A lysine on one helix of the target, a Bet v I/Major latex protein domain-containing protein from Pentapetalae, joins two strand tyrosines in holding an aspartate from a 118-residue nanobody. None of these nanobodies has been made or assayed; all structures and binding effects are predictions.

Target sequence: MAAVTFTEEFSSPIPAPRMFKALILEGDNLIPKIMPQAIKNIEIIQGDGGPGSIRQMNFAEGQLIQLKHLKHRIDVLDKEKMTYSYTMIEGSDLTDKLESISYEIKFETTPEGGCKGTNVSKYYPKPGVTINEEEIKAGKEKAMAVFKAVEAYLLANPKAYA

Starting nanobody: QGQLVESGGGLVQPGGSLRLSCADAGDLFSLSTVAWYRQAPGKERELVARISSGGSTYYADFVKGRFTISRDNAKSTLYLQMNSLKPEDTAMYYCARAIVIDFLVIYWGQGTRVTVSA

Backbone model:
Amino acid sequence: MAAVTFTEEFSSPIPAPRMFKALILEGDNLIPKIMPQAIKNIEIIQGDGGPGSIRQMNFAEGQLIQLKHLKHRIDVLDKEKMTYSYTMIEGSDLTDKLESISYEIKFETTPEGGCKGTNVSKYYPKPGVTINEEEIKAGKEKAMAVFKAVEAYLLANPKAYA
Amino acid sequence: QGQLVESGGGLVQPGGSLRLSCADAGDLFSLSTVAWYRQAPGKERELVARISSGGSTYYADFVKGRFTISRDNAKSTLYLQMNSLKPEDTAMYYCARAIVIDFLVIYWGQGTRVTVSA
């Protein structure tokens, strides 16, 4: 089955290595600190945080969703290329409709000294299944809030993750 | 358009009953946790009841067995049967649906008004 592919692009005056460090390399500690109403914590529950590791994100909203979480397998973490890719292995409400969901985030330095980021996600439907792309797009807008929160933190804290 | 639409509110006398419905136009209802919330004038929105995709239910303490939440996955509809209504149940009632794809997303309906008065 061919994948349904979504690409989100973002840019920032923050240098790409600094953004990659804050969001990807140190994000598990930073993100819950700056978004405590949305994310309770993020843990490496298996492995050392490199390729093959299992990463669990626990959501803060507990009454409606009853202790929801996401588990990702880290597939690629490349500091030199500033590339991070992972696969959803647990927690998606689309589990019965999809064979898999994969993600690739890449950062590039801009000529102005900031960064350009790209998030490519691929949804592989099970045979005969169609996906509601409109609901996925709405979720993408909320996921972009993480990037914006990290950017705001770095702008307010010029020495952090420098 | 994946919107939640509540119905069934109205004016009822104390001790009366109402049945609220919430129709979900989206395809993912059967996979989602769905809930009823309410908001009385001057108060914060509060959970009334929720029901998981597997049918597990939770009720706020103030319900005291008077309300029953249910879902019909074939019709993508959430229900709240409200019995033995009291004036303090007067509020705007909202349905909500939580879904996790890449991240947690909560959808809210626009609400249906319930007024309990003599």

Numbering is sequential along each chain. The aspartate is D102 of CDR3, which salt-bridges target K140 and hydrogen-bonds to target Y103 and Y123. Around it, binder V100, I101, F103 and L104 meet nonpolar target residues. Each variant derives from the best design so far, called the template.

## G26→N and L104→V

Were the binder to take on G26→N and L104→V, the predicted result would be a large loss of binding. In the template, G26 grazes target E135 and L104 rests against target F59 and I65. The variant has no reliable pose. Valine may be too short for this patch, but either mutation could be responsible.

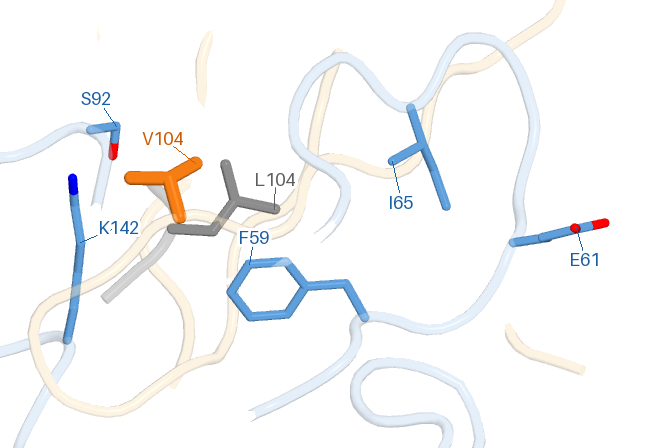
L104→V near target F59 and I65, with the old side chain gray, the new one orange and target residues blue. The close-ups each come from a single predicted structure, whose polar contacts are dashed; the text counts only contacts that most of the models share.

## I99→N

I99→N gives a much worse predicted binder. I99 lies against target D93, whereas the asparagine variant cannot be placed with confidence. A polar amide may unsettle this largely hydrophobic stretch of CDR3.

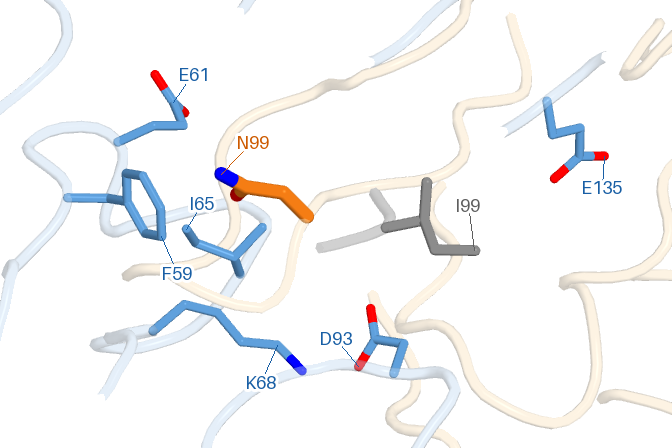
I99→N laid onto the template pose, near target K68 and D93.

## L31→R and T33→D

The variant with L31→R and T33→D is expected to bind more tightly than the template. In CDR1, R31 keeps leucine's contact with target D93 and adds a hydrogen bond to its backbone. D33 trades threonine's contact with target L64 for a salt bridge to K68. Binder I106 and Y107 also gain contacts with target I65 and A138, respectively. Both new charges plausibly complement their surroundings, and the pair is carried forward.

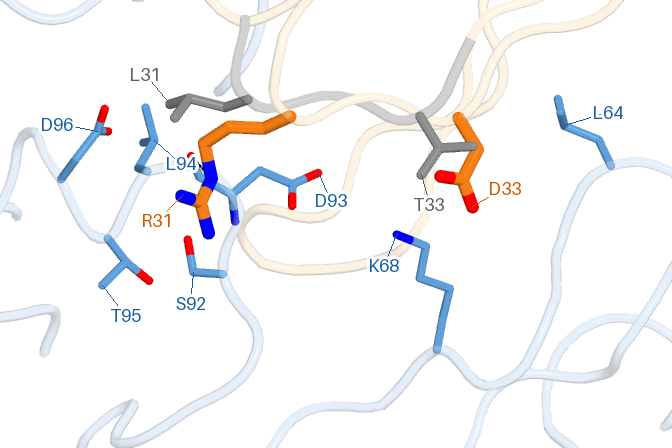
L31→R and T33→D with target L64, K68, D93 and D96.

## F103→R

Modelling F103→R suggests far poorer binding. The CDR3 phenyl ring sits among target I39, M57, F59, K142 and V146, and no dependable pose emerges with arginine. A positive charge probably suits neither the nonpolar side chains nor the lysine.

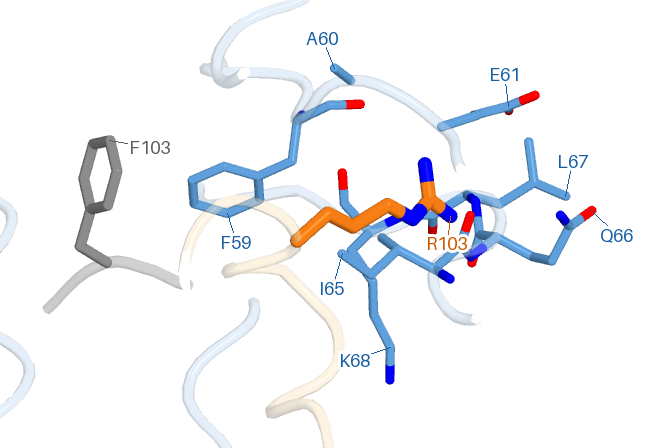
F103→R overlaid on the template pose, with target F59, E61 and I65.

## I99→G

With I99→G, the binder is predicted to bind much less avidly. I99 only brushes target D93, so direct contact does not explain why the variant lacks a credible pose. Glycine may leave CDR3 too flexible.

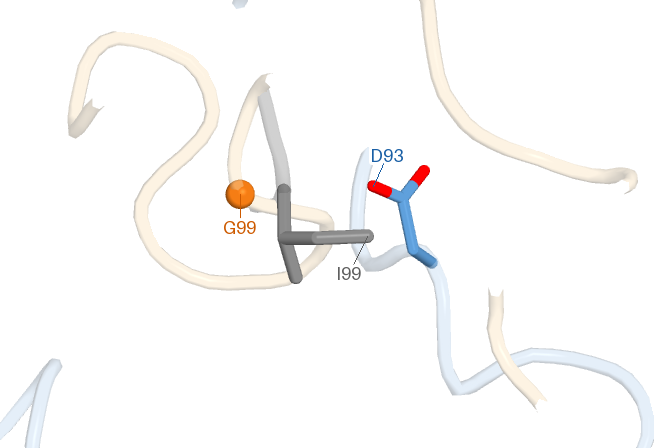
I99→G superimposed on the template pose, beside target D93.

## L104→I

Were the binder to adopt L104→I, computed binding would improve. Both isomers touch target F59, I65 and K68, while binder R50 stops packing against target Q63. The contacts do not explain the gain, although β-branching may steady CDR3. This variant becomes the template.

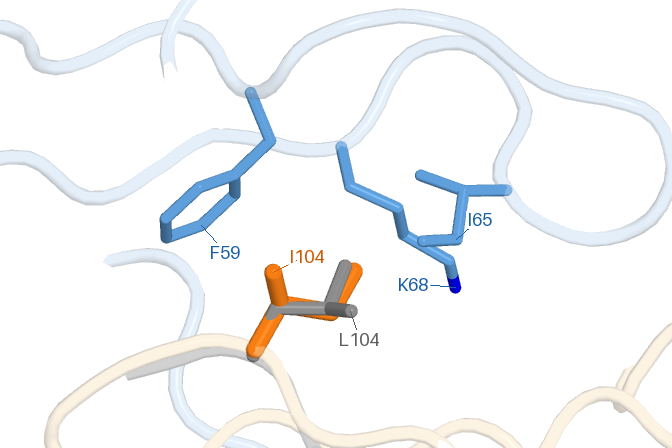
L104→I against target F59, I65 and K68.

## R31→K and F103→P

R31→K with F103→P makes a far worse binder in the model. No reliable pose remains to preserve the R31 hydrogen bond to target D93 or the F103 contacts around target I39 and F59. Lysine retains the charge, so losing the aromatic ring seems the likelier cause, though neither mutation is isolated.

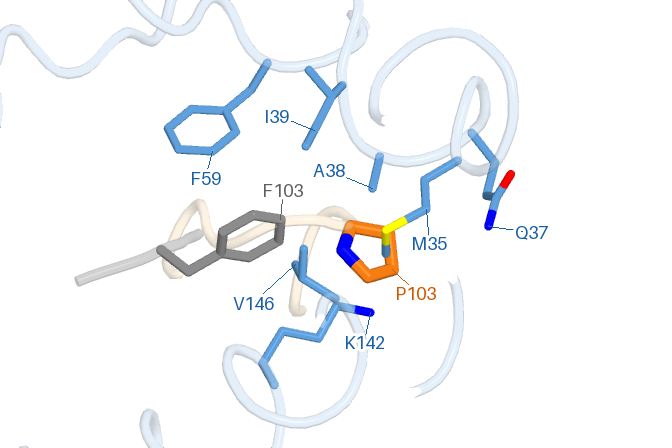
F103→P laid onto the template pose, among target I39, F59 and V146.

## L28→H and I101→H

The variant with L28→H and I101→H is expected to bind far less tightly than the template. CDR1 residue 28 shifts from target L94 to K97 while retaining E135. Residue 101 exchanges packing against target L94, E135 and I136 for a hydrogen bond to D93. Binder Y37 gains hydrogen bonds, while D27 and R50 each lose one. The new polar contacts apparently cannot replace hydrophobic cover over target L94 and I136.

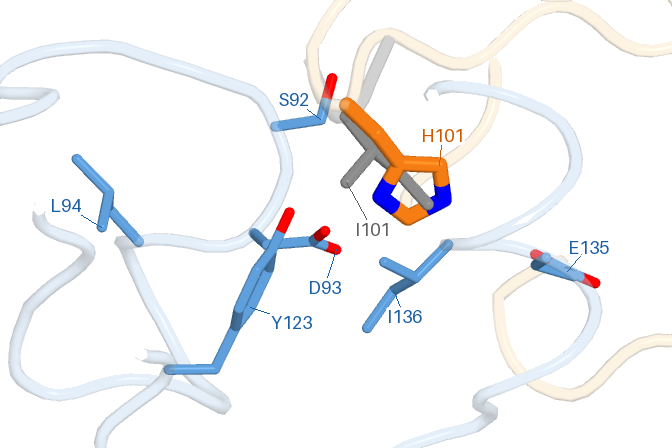
I101→H with target D93, L94 and I136.

## I99→L

Modelling I99→L suggests essentially unchanged binding, and the template keeps I99. Leucine rests against target D93, which isoleucine only skims. Alongside the asparagine and glycine results, this implies that aliphatic bulk matters here, perhaps for loop shape.

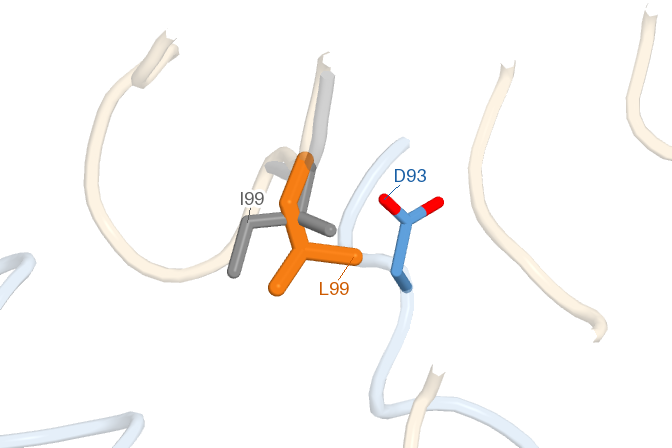
I99→L beside target D93.

## I101→N

With I101→N, the binder is predicted to bind far less avidly. Isoleucine fits against target L94, E135 and I136, while the variant finds no convincing placement. This single mutation supports a need for nonpolar packing at position 101.

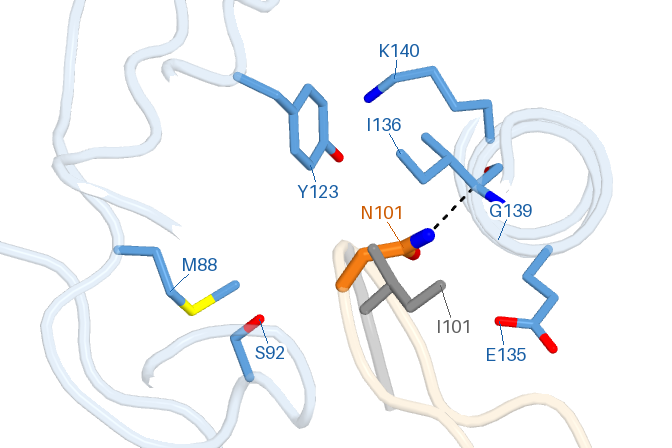
I101→N near target S92, E135 and I136.

## R50→T and D102→V

Were the binder to take on R50→T and D102→V, predicted binding would fall sharply. R50 in CDR2 hydrogen-bonds to the target Q63 backbone and touches L64 and Q66, while D102 engages target Y103, Y123 and K140. The variant's pose is uncertain. Threonine lacks arginine's reach and valine lacks the carboxylate, so both may contribute.

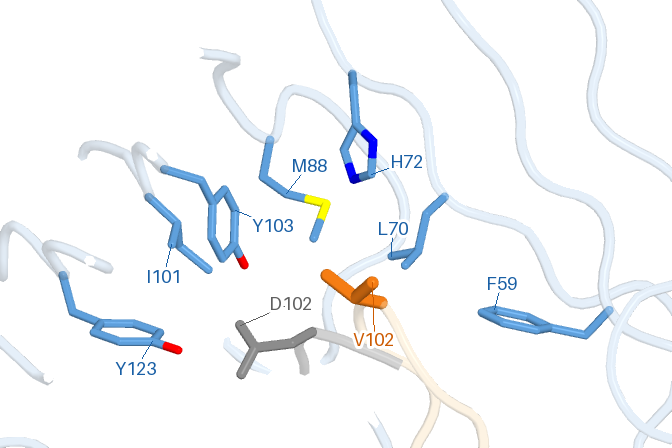
D102→V overlaid on the template pose, with target M88, Y103 and Y123.

## I101→H and D102→W

I101→H with D102→W yields a much worse predicted binder, with no trustworthy pose. The pair replaces both the aliphatic partner of target L94 and I136 and the acidic partner of K140. Tryptophan may also crowd the site, but the effects cannot be separated.

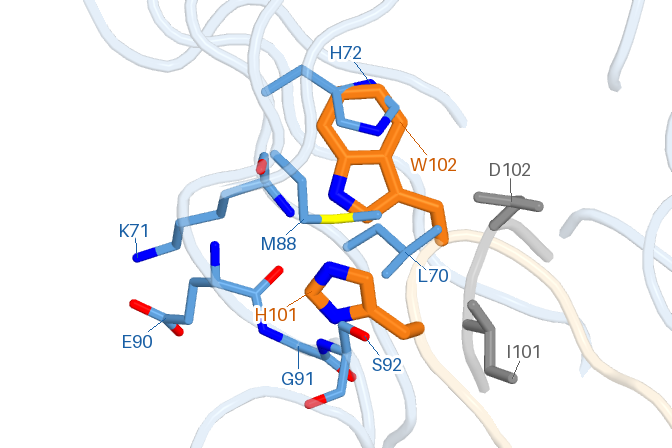
I101→H and D102→W laid onto the template pose, near target L70, M88 and S92.

## D27→Q and R97→H

The variant with D27→Q and R97→H is expected to bind less tightly than the template. CDR1 residue 27 loses its salt bridge to target K97, keeps a backbone hydrogen bond to E135 and now touches N132. In CDR3, H97 gives up arginine's bridge to target E135 and merely grazes L64. These losses probably outweigh relief of the repulsion between binder D27 and target E135.

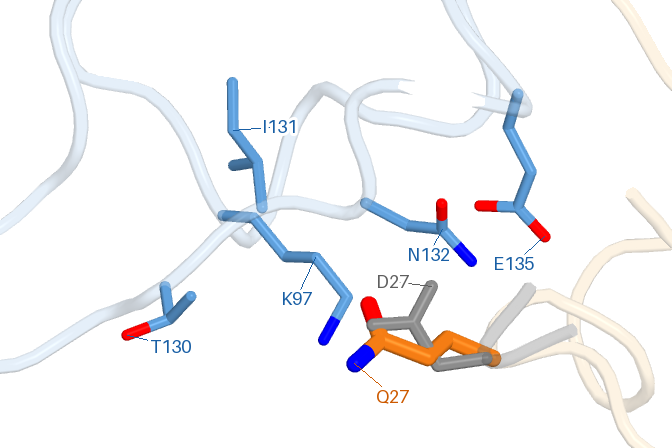
D27→Q with target K97, N132 and E135.

## G26→H and I104→M

Modelling G26→H with I104→M suggests much poorer binding. H26 hydrogen-bonds to target E135, which glycine scarcely reaches, but binder D27 loses its hydrogen bond to that residue and L28 its packing there. M104 retains target F59 and K68 but loses I65. Either a displaced CDR1 or a poorer CDR3 fit could account for the decline.

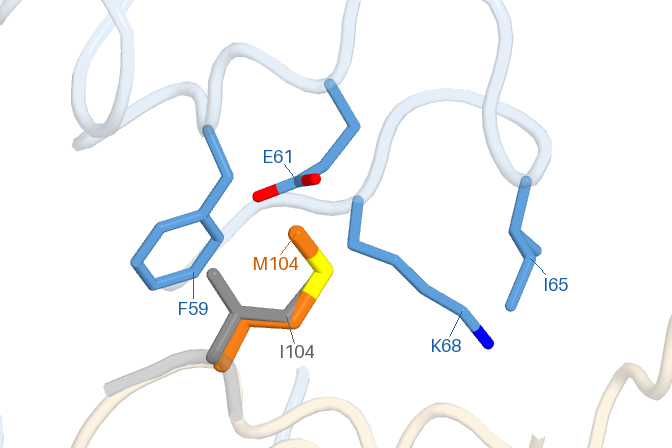
I104→M with target F59, I65 and K68.

## G54→D and I104→P

With G54→D and I104→P, the binder is predicted to bind more avidly, and both mutations enter the template. CDR2 residue 54 makes no persistent target contact before or after. P104 keeps target F59 and I65 but releases K68. New hydrogen bonds link binder R50 to target Q66 and the binder I101 backbone to target S92, while F103 trades target M57 and V146 for A143. Proline may fix a favorable loop shape, although a contribution from D54 cannot be excluded.

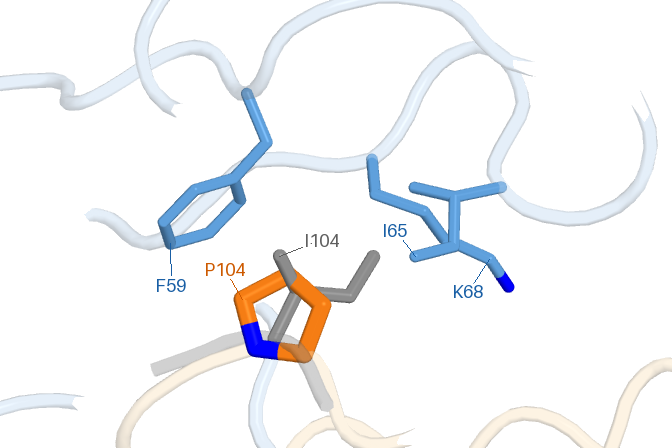
I104→P with target F59, I65 and K68.

## R31→L

Were the binder to undergo R31→L, the computed result would be a large loss of binding. In this template, R31 lies against target D93 and salt-bridges D96. Leucine touches target K97 instead, and binder R50 loses its hydrogen bond to target Q66. This isolated reversion suggests that the acidic target loop favors arginine's charge.

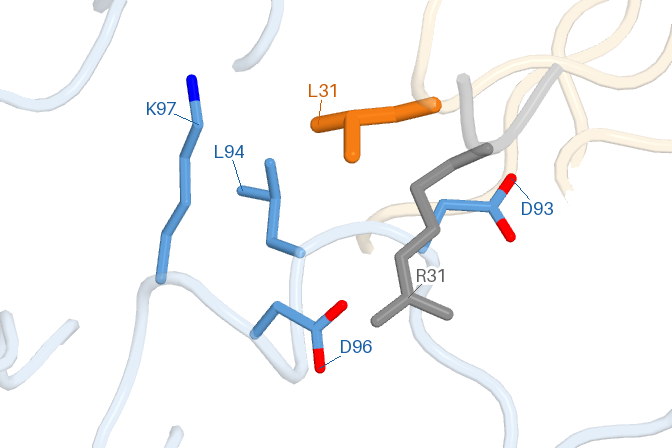
R31→L near target D93, D96 and K97.

## F103→P and V105→A

F103→P with V105→A gives a far worse predicted binder, whose placement is unresolved. F103 contacts target I39, F59, K142 and A143, whereas V105 only skims A138, G139 and K142. Loss of the phenyl ring is the likelier cause, consistent with the other variants at 103, though A105 may contribute.

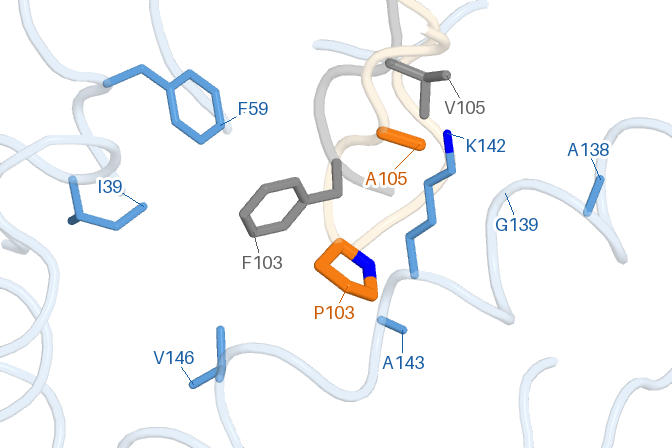
F103→P and V105→A with target I39, F59, K142 and A143.

## Final design and target preferences

The best design carries L31→R, T33→D, G54→D and L104→P, the last by way of isoleucine. It is predicted to bind far better than the starting nanobody, with moderate confidence in the modelled interface.

Final nanobody: QGQLVESGGGLVQPGGSLRLSCADAGDLFSRSDVAWYRQAPGKERELVARISSDGSTYYADFVKGRFTISRDNAKSTLYLQMNSLKPEDTAMYYCARAIVIDFPVIYWGQGTRVTVSA

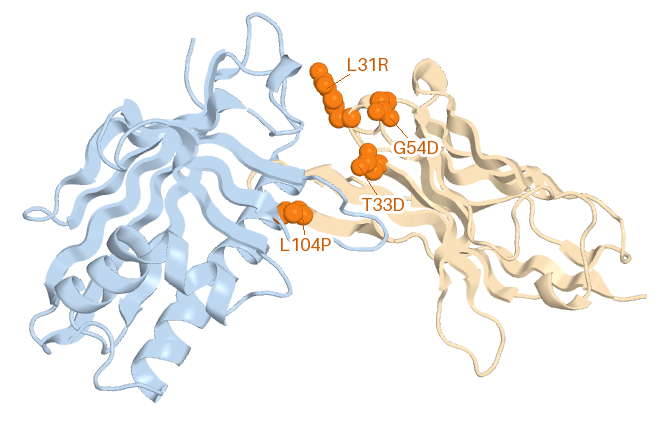
The final complex, with the target pale blue, the binder pale orange and side chains that differ from the start as orange spheres.

The predictions favor a hydrophobic CDR3 surrounding one acid. Binder I101 covers target L94 and I136, the F103 ring meets target I39 and F59, and D102 engages target Y103, Y123 and K140, although D102 is mutated only in pairs. Position 99 prefers isoleucine or leucine despite little contact. At 104, against target F59 and I65, isoleucine improves on leucine, and proline paired with D54 does better still.

Around this core, the models favor complementary charges: binder R31 by target D93 and D96, binder D33 by target K68, and binder R97 by target E135. They disfavor polar replacements at 99 and 101, glycine at 99, removal of the aromatic ring at 103 and loss of the salt bridges. Valine and methionine at 104 also fare poorly, but each accompanies a replacement of G26, so retaining that glycine is prudent.